Engineer: The target is a bacterial restriction system protein with an Mrr-like N-terminal domain: MSKFSDRGNIIRQQAKDLVLDFMRNNPACQPNSTGMKLAEIFRECGFDWGDYPKTTSSNQQYWVGAIVQELKSEGKVERVSESGPWRLL

The starting design is a 94-residue minibinder: SPLSKKEKKRLEKIRPQLRDAFDDLFEIAVSENPSEKMKAKAMKLGKRIVDLAKQLNDPVEFQLYINELINLLKDVMKVSKAEAAKIVLELIKQ

Folding the sequences together gives this model.
Amino acid sequence: MSKFSDRGNIIRQQAKDLVLDFMRNNPACQPNSTGMKLAEIFRECGFDWGDYPKTTSSNQQYWVGAIVQELKSEGKVERVSESGPWRLL
Amino acid sequence: SPLSKKEKKRLEKIRPQLRDAFDDLFEIAVSENPSEKMKAKAMKLGKRIVDLAKQLNDPVEFQLYINELINLLKDVMKVSKAEAAKIVLELIKQ
């Protein structure tokens, strides 16, 4: 296995751990709470690279979208409603 | 030349509304299979974004917001980028 593949897996796991750590320390993200929108999670985790506040880049926001969807598939987070915010299980 | 104090204050009111509308549209765009209700909500958000972006009175910034709207509506509606652009053009015309 390549050295870069191993490093990439570590980086992906670190991003997931950062999002989980943030959510664990945020009252809105606790189980059965109101939840937090992806855009807010993204900004709070430092993944906003755009020229804010003039424009928003969806590519940057999809980073957290992908991370949070993976955490959902692992049973660690859930959506509060169909298009609603996210919280810990 | 720099924008007047009054104009800067006006823009400071518009841009957070654009951010909020895009945040809400993004929540829909990440859904794997949005319902027809959510697609209708996305169309209302799209119209709001167009109307707010027009108020910026800046054709370069307007185009930036319109490009982003096209990208998100493409994902919500599960259509091509060309089809999403047609939808946004119709919203601009209203």

Where do they meet?

Analyst: All structures and binding effects here are computed, not measured. On binder helix 1, D23, D24 and E27 form salt bridges with target R43, K37 and R79, respectively, while F26 and V30 rest against target L38 and Y62. The following loop and helix 2 meet target E82 and S83, and helix 3 reaches target P53, S58 and Y62.

Engineer: What does R19W/D23E/F26L do?

Analyst: Binder R19 lies against target R43 and Y52, D23 against A39 and R43, and F26 against L38, Q61 and Y62. Predicted affinity decreases. E23 preserves the aspartate's contacts, but W19 keeps only target Y52 and L26 only Q61. Thinner packing may be responsible, though no swap is isolated.

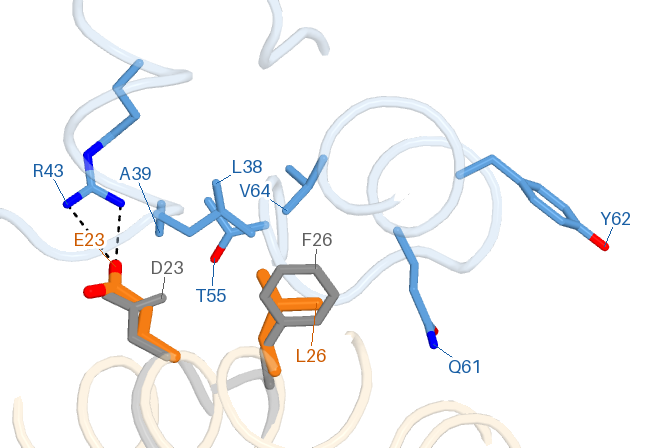
F26L and D23E near target L38, R43, Q61 and Y62, with old side chains gray, new ones orange and target residues blue. Each close-up shows one of several predicted models, with close polar atoms joined by dashes; some don't hold up in repeat predictions, and the text doesn't count them.

Engineer: And R15F/R19E/D23Y?

Analyst: Binder R15 grazes target P53, while R19 and D23 both sit by target R43. This candidate is a poorer predicted binder, and its placement is uncertain. Removing the D23 salt bridge could contribute, but there are no reliable contacts to check.

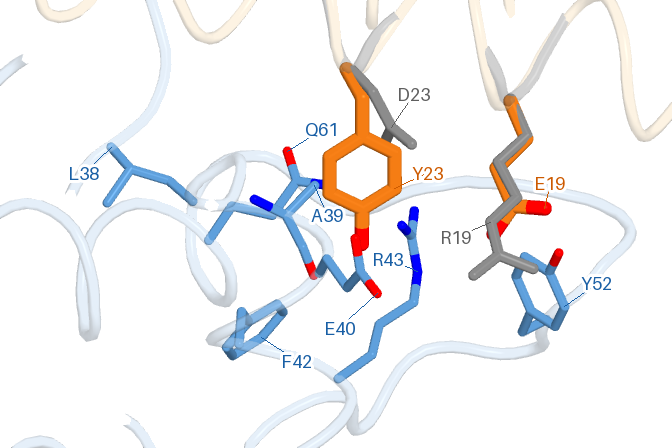
R19E and D23Y overlaid on the parent's pose, near target A39, R43 and Y52.

Engineer: What about F26R alone?

Analyst: The binder's ring packs against target L38, Q61 and Y62. The score is essentially unchanged, so the starting design remains the parent. The pose shifts, R26 meets target W49, and binder R19 pairs with target D51. These contacts may offset the lost aromatic packing.

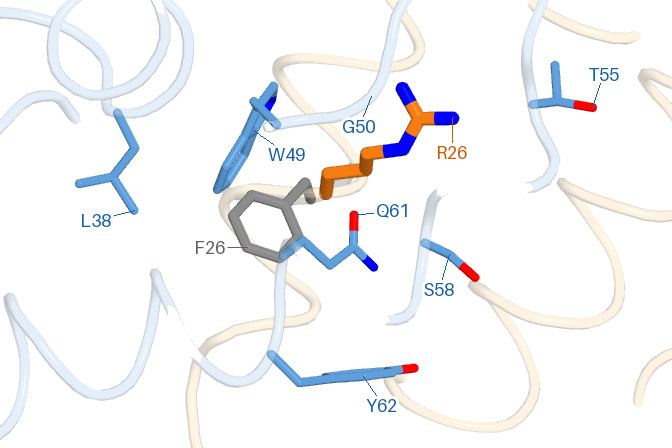
F26R with target L38, W49, Q61 and Y62.

Engineer: How does R19W/E27W/E68Q fare?

Analyst: Binder R19 touches target R43 and Y52, E27 engages K37, L38 and R79, and E68 hydrogen-bonds to S58. The calculation strongly disfavors this candidate and yields no dependable pose. Adding bulky rings while removing hydrogen-bonding carboxylates may disrupt the fit, but the blame cannot be divided.

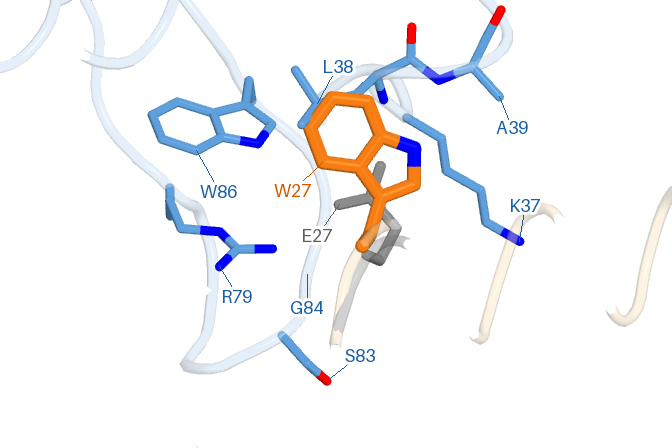
E27W overlaid on the parent's pose, near target K37, L38 and R79.

Engineer: What happens with E27D?

Analyst: Binder E27 lies along target K37 and L38, hydrogen-bonds to the L38 backbone and forms a salt bridge with R79. Predicted affinity increases, making this the parent. D27 keeps the L38 bond and its own backbone bond to R79, but loses the salt bridge and packing as the pose shifts. The shorter side chain may let the helix settle more comfortably; the contacts alone don't explain the gain.

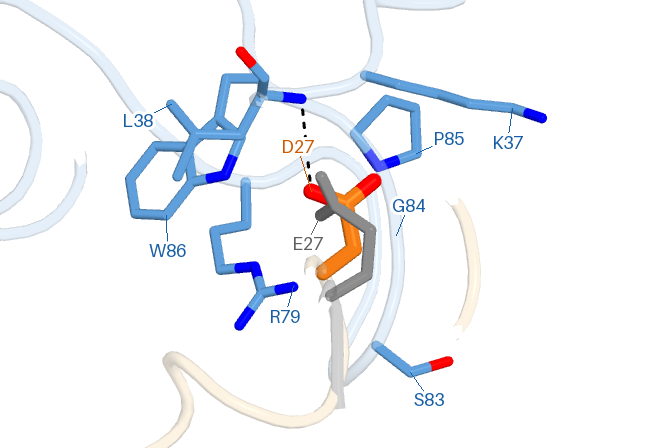
E27D beside target K37, L38 and R79.

Engineer: And I28K/D75Q on that parent?

Analyst: Binder I28 only brushes target R79 and S83, as D75 now does Y62. The pair is inferior by the score. K28 contacts target S83 and Q75 hydrogen-bonds to Q61 and Y62, but binder K41 loses its bond to S83. That loss may outweigh the additions.

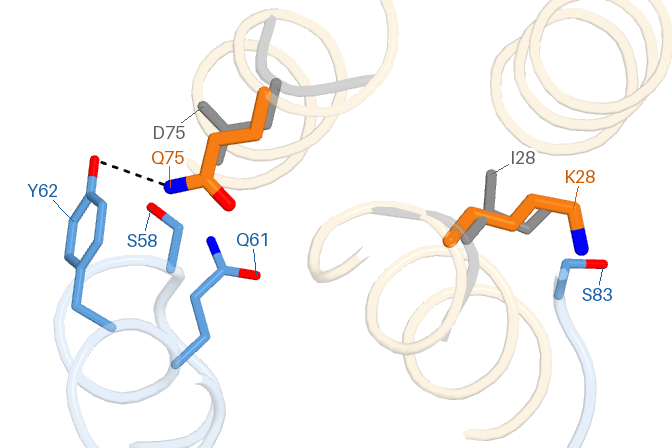
D75Q and I28K with target Q61, Y62 and S83.

Engineer: What does D75N do by itself?

Analyst: Binder D75, on helix 3, has just that glancing contact with target Y62. Predicted affinity holds about level, and the swap isn't kept. N75 hydrogen-bonds to target Q61 and Y62, perhaps gaining little because such bonds replace ones to water.

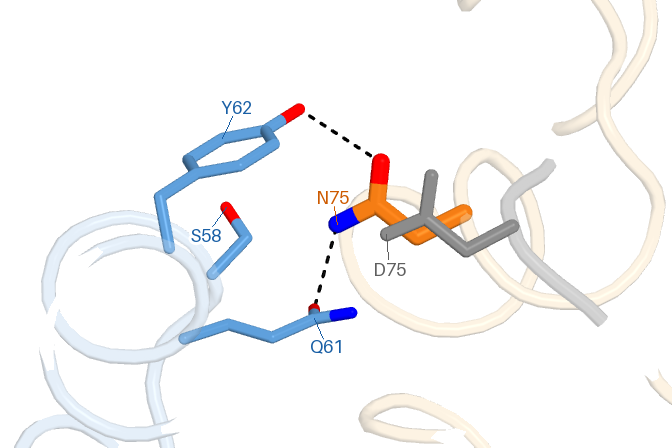
D75N near target S58, Q61 and Y62.

Engineer: How about D23E/D27E/I28R?

Analyst: Binder D23 pairs with target R43, D27 bonds to L38 and R79, and I28 skims R79 and S83. This is a much poorer predicted binder. E23 retains its salt bridge, E27 restores one to target R79 and R28 reaches S83, yet binder K41 again loses its S83 bond. A positive charge at 28 might displace that lysine, and the longer acids might fit less well.

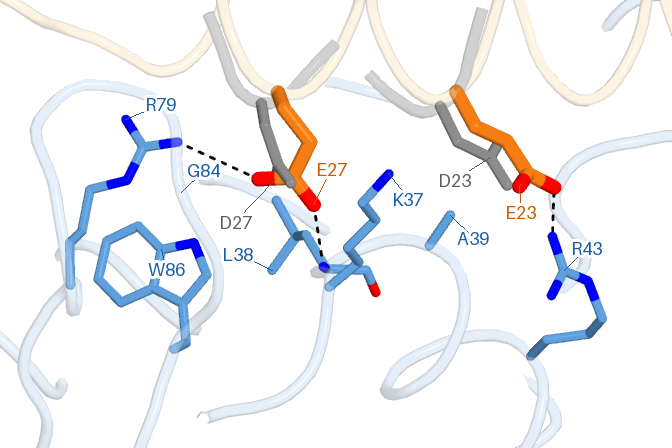
D27E and D23E with target L38, A39, R43 and R79.

Engineer: What about L64W?

Analyst: Binder L64, on helix 3, hardly reaches target P53. The swap is favored by the calculation and carried forward. W64 packs against target Y52, and binder E68 gains a hydrogen bond to target S58. The broad indole ring probably spans a gap that leucine cannot.

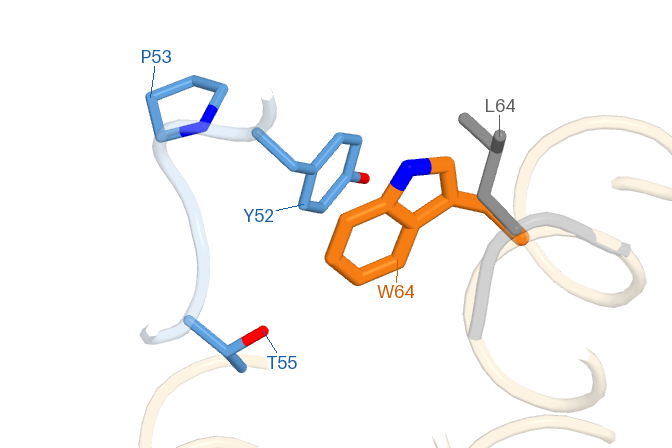
L64W beside target Y52, P53 and T55.

Engineer: And A29H/S31Y/D75M?

Analyst: In this parent, binder A29 grazes target Q61, S31 hydrogen-bonds to R79, and D75 to Q61 and Y62. Predicted affinity decreases. H29 makes only faint contacts, while Y31 and M75 touch the old partners without hydrogen bonds. Binder D27 and V30 also lose backbone bonds to target R79 and Q69. Packing seems a poor substitute for these polar contacts.

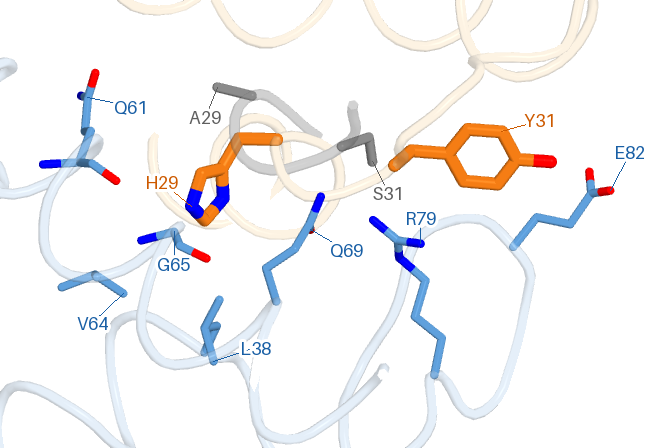
S31Y and A29H among target L38, Q61, G65 and R79.

Engineer: What does M38R bring?

Analyst: Binder M38, on helix 2, rests on target E82 and S83. The candidate is inferior by the score. R38 touches S83 without forming a salt bridge to E82, and binder K41 loses its S83 bond. Another positive side chain so near K41 may disturb it.

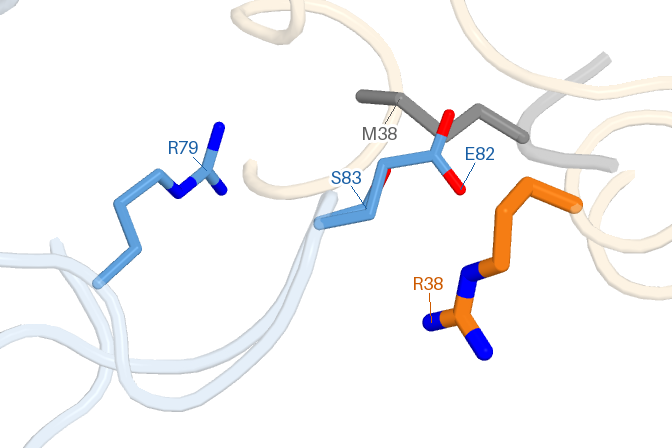
M38R with target R79, E82 and S83.

Engineer: How does W64I compare?

Analyst: Binder W64 leans on target Y52. Replacing it gives a poorer predicted binder. I64 finds no lasting contact with the target, suggesting that this position needs reach as well as hydrophobicity.

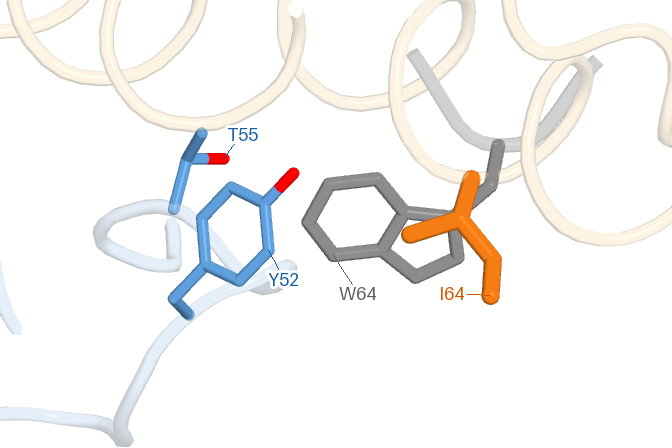
W64I near target Y52 and T55.

Engineer: And S31P in the loop?

Analyst: Binder S31 hydrogen-bonds to target R79. The calculation disfavors proline. The P31 backbone bonds to target Q69, and binder E32 gains salt bridges to target K72 and R79, but binder V30 and K74 lose bonds to Q69 and Y62. Proline lacks a hydroxyl and restricts the backbone, so it may rearrange the loop at a net cost.

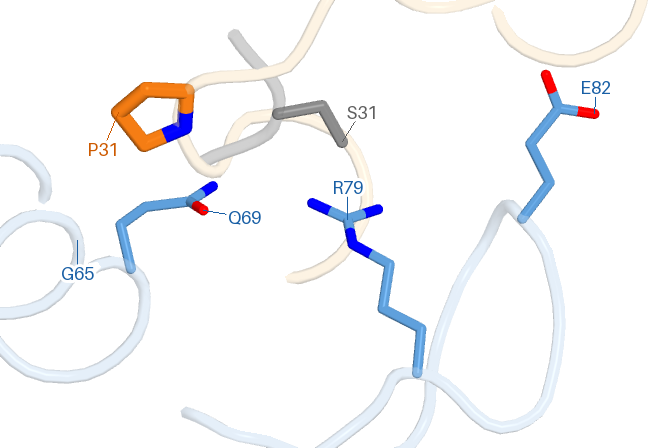
S31P with target Q69, R79 and E82.

Engineer: What comes of F26L/M38V/E68D?

Analyst: Binder F26 now contacts target L38, A39, T56, Q60, Q61 and V64; M38 touches E82 and S83, and E68 bonds to S58. The candidate is superior by the score and becomes the parent. L26 keeps target A39 and Q61, and V38 keeps E82. D68 hydrogen-bonds to target Y52, S58 and the backbone of S57 and S58. A short carboxylate plausibly suits that polar niche, though no swap can be credited alone.

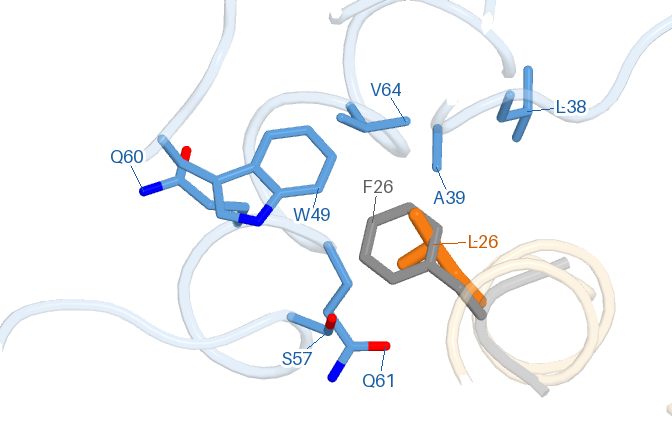
F26L among target L38, A39, Q60, Q61 and V64.

Engineer: What about S31N/D75N?

Analyst: Binder S31 now only brushes target R79, while D75 bonds to Q61 and Y62. Predicted affinity increases, and both swaps stay. N31 lies against target R79 and hydrogen-bonds to the E82 backbone; N75 keeps the bonds to Q61 and Y62. The neutral result for D75N points toward the amide at 31, but that comparison involves a different parent.

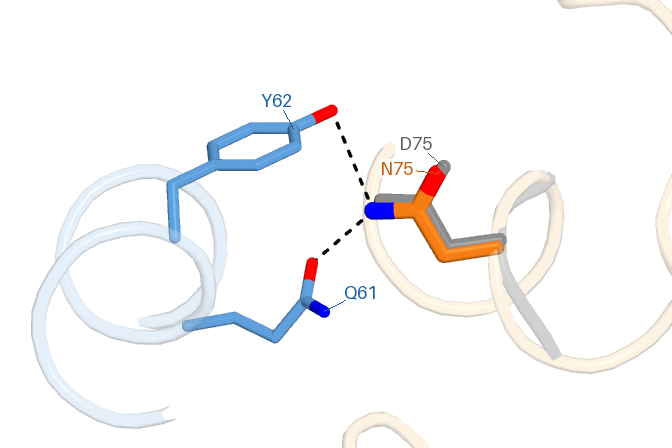
D75N beside target Q61 and Y62.

Engineer: And D27E in this setting?

Analyst: Binder D27 touches target K37 and G84 and bonds to the L38 backbone. Glutamate is disfavored by the calculation. E27 keeps that bond and trades G84 packing for L38, with no salt bridge to R79. Since the charge is the same, the extra length is the likely cost.

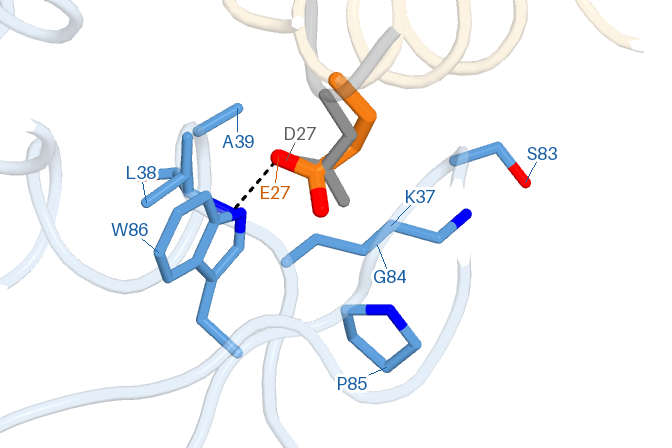
D27E with target K37, L38 and G84.

Engineer: Which design is best overall?

Analyst: The one carrying F26L/E27D/S31N/M38V/L64W/E68D/D75N, a far better predicted binder than the start, with a confidently modelled interface: SPLSKKEKKRLEKIRPQLRDAFDDLLDIAVNENPSEKVKAKAMKLGKRIVDLAKQLNDPVEFQWYINDLINLLKNVMKVSKAEAAKIVLELIKQ

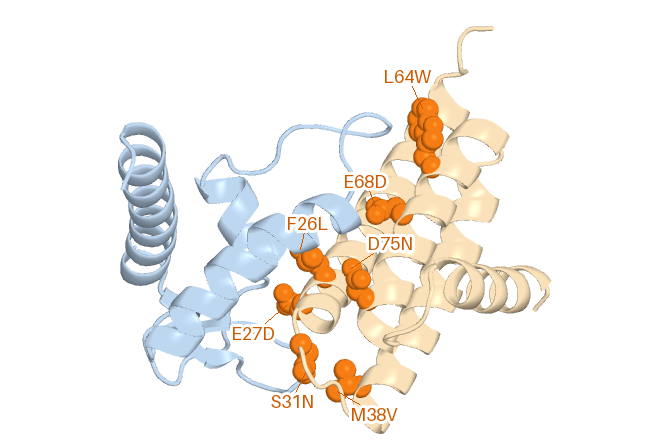
The final complex, with the target pale blue, the binder pale orange and side chains that differ from the start as orange spheres.

Engineer: So what does this target want from a binder?

Analyst: The predictions favor an acidic face on helix 1, with D23 and D24 opposite target R43 and K37, and a short aspartate at 27 against the L38 backbone. On helix 3, they favor a large aromatic at 64 against target Y52. Positions 27 and 64 have the clearest support, from single swaps.

Combined swaps support compact polar side chains: binder D68 at target Y52, S57 and S58, N31 at R79 and E82, and asparagine or aspartate at 75 facing Q61 and Y62. In that company, modest hydrophobic residues suffice at 26 and 38.

The calculation argues against glutamate at 27, proline at 31, arginine at 38 and smaller aliphatic residues at 64. Less certainly, it disfavors positive charge at 28 and bulky aromatics at 19, 23, 27 or 31. The bond from binder K41 to target S83 appears worth preserving, and an added salt bridge or hydrogen bond does not by itself mean higher predicted affinity.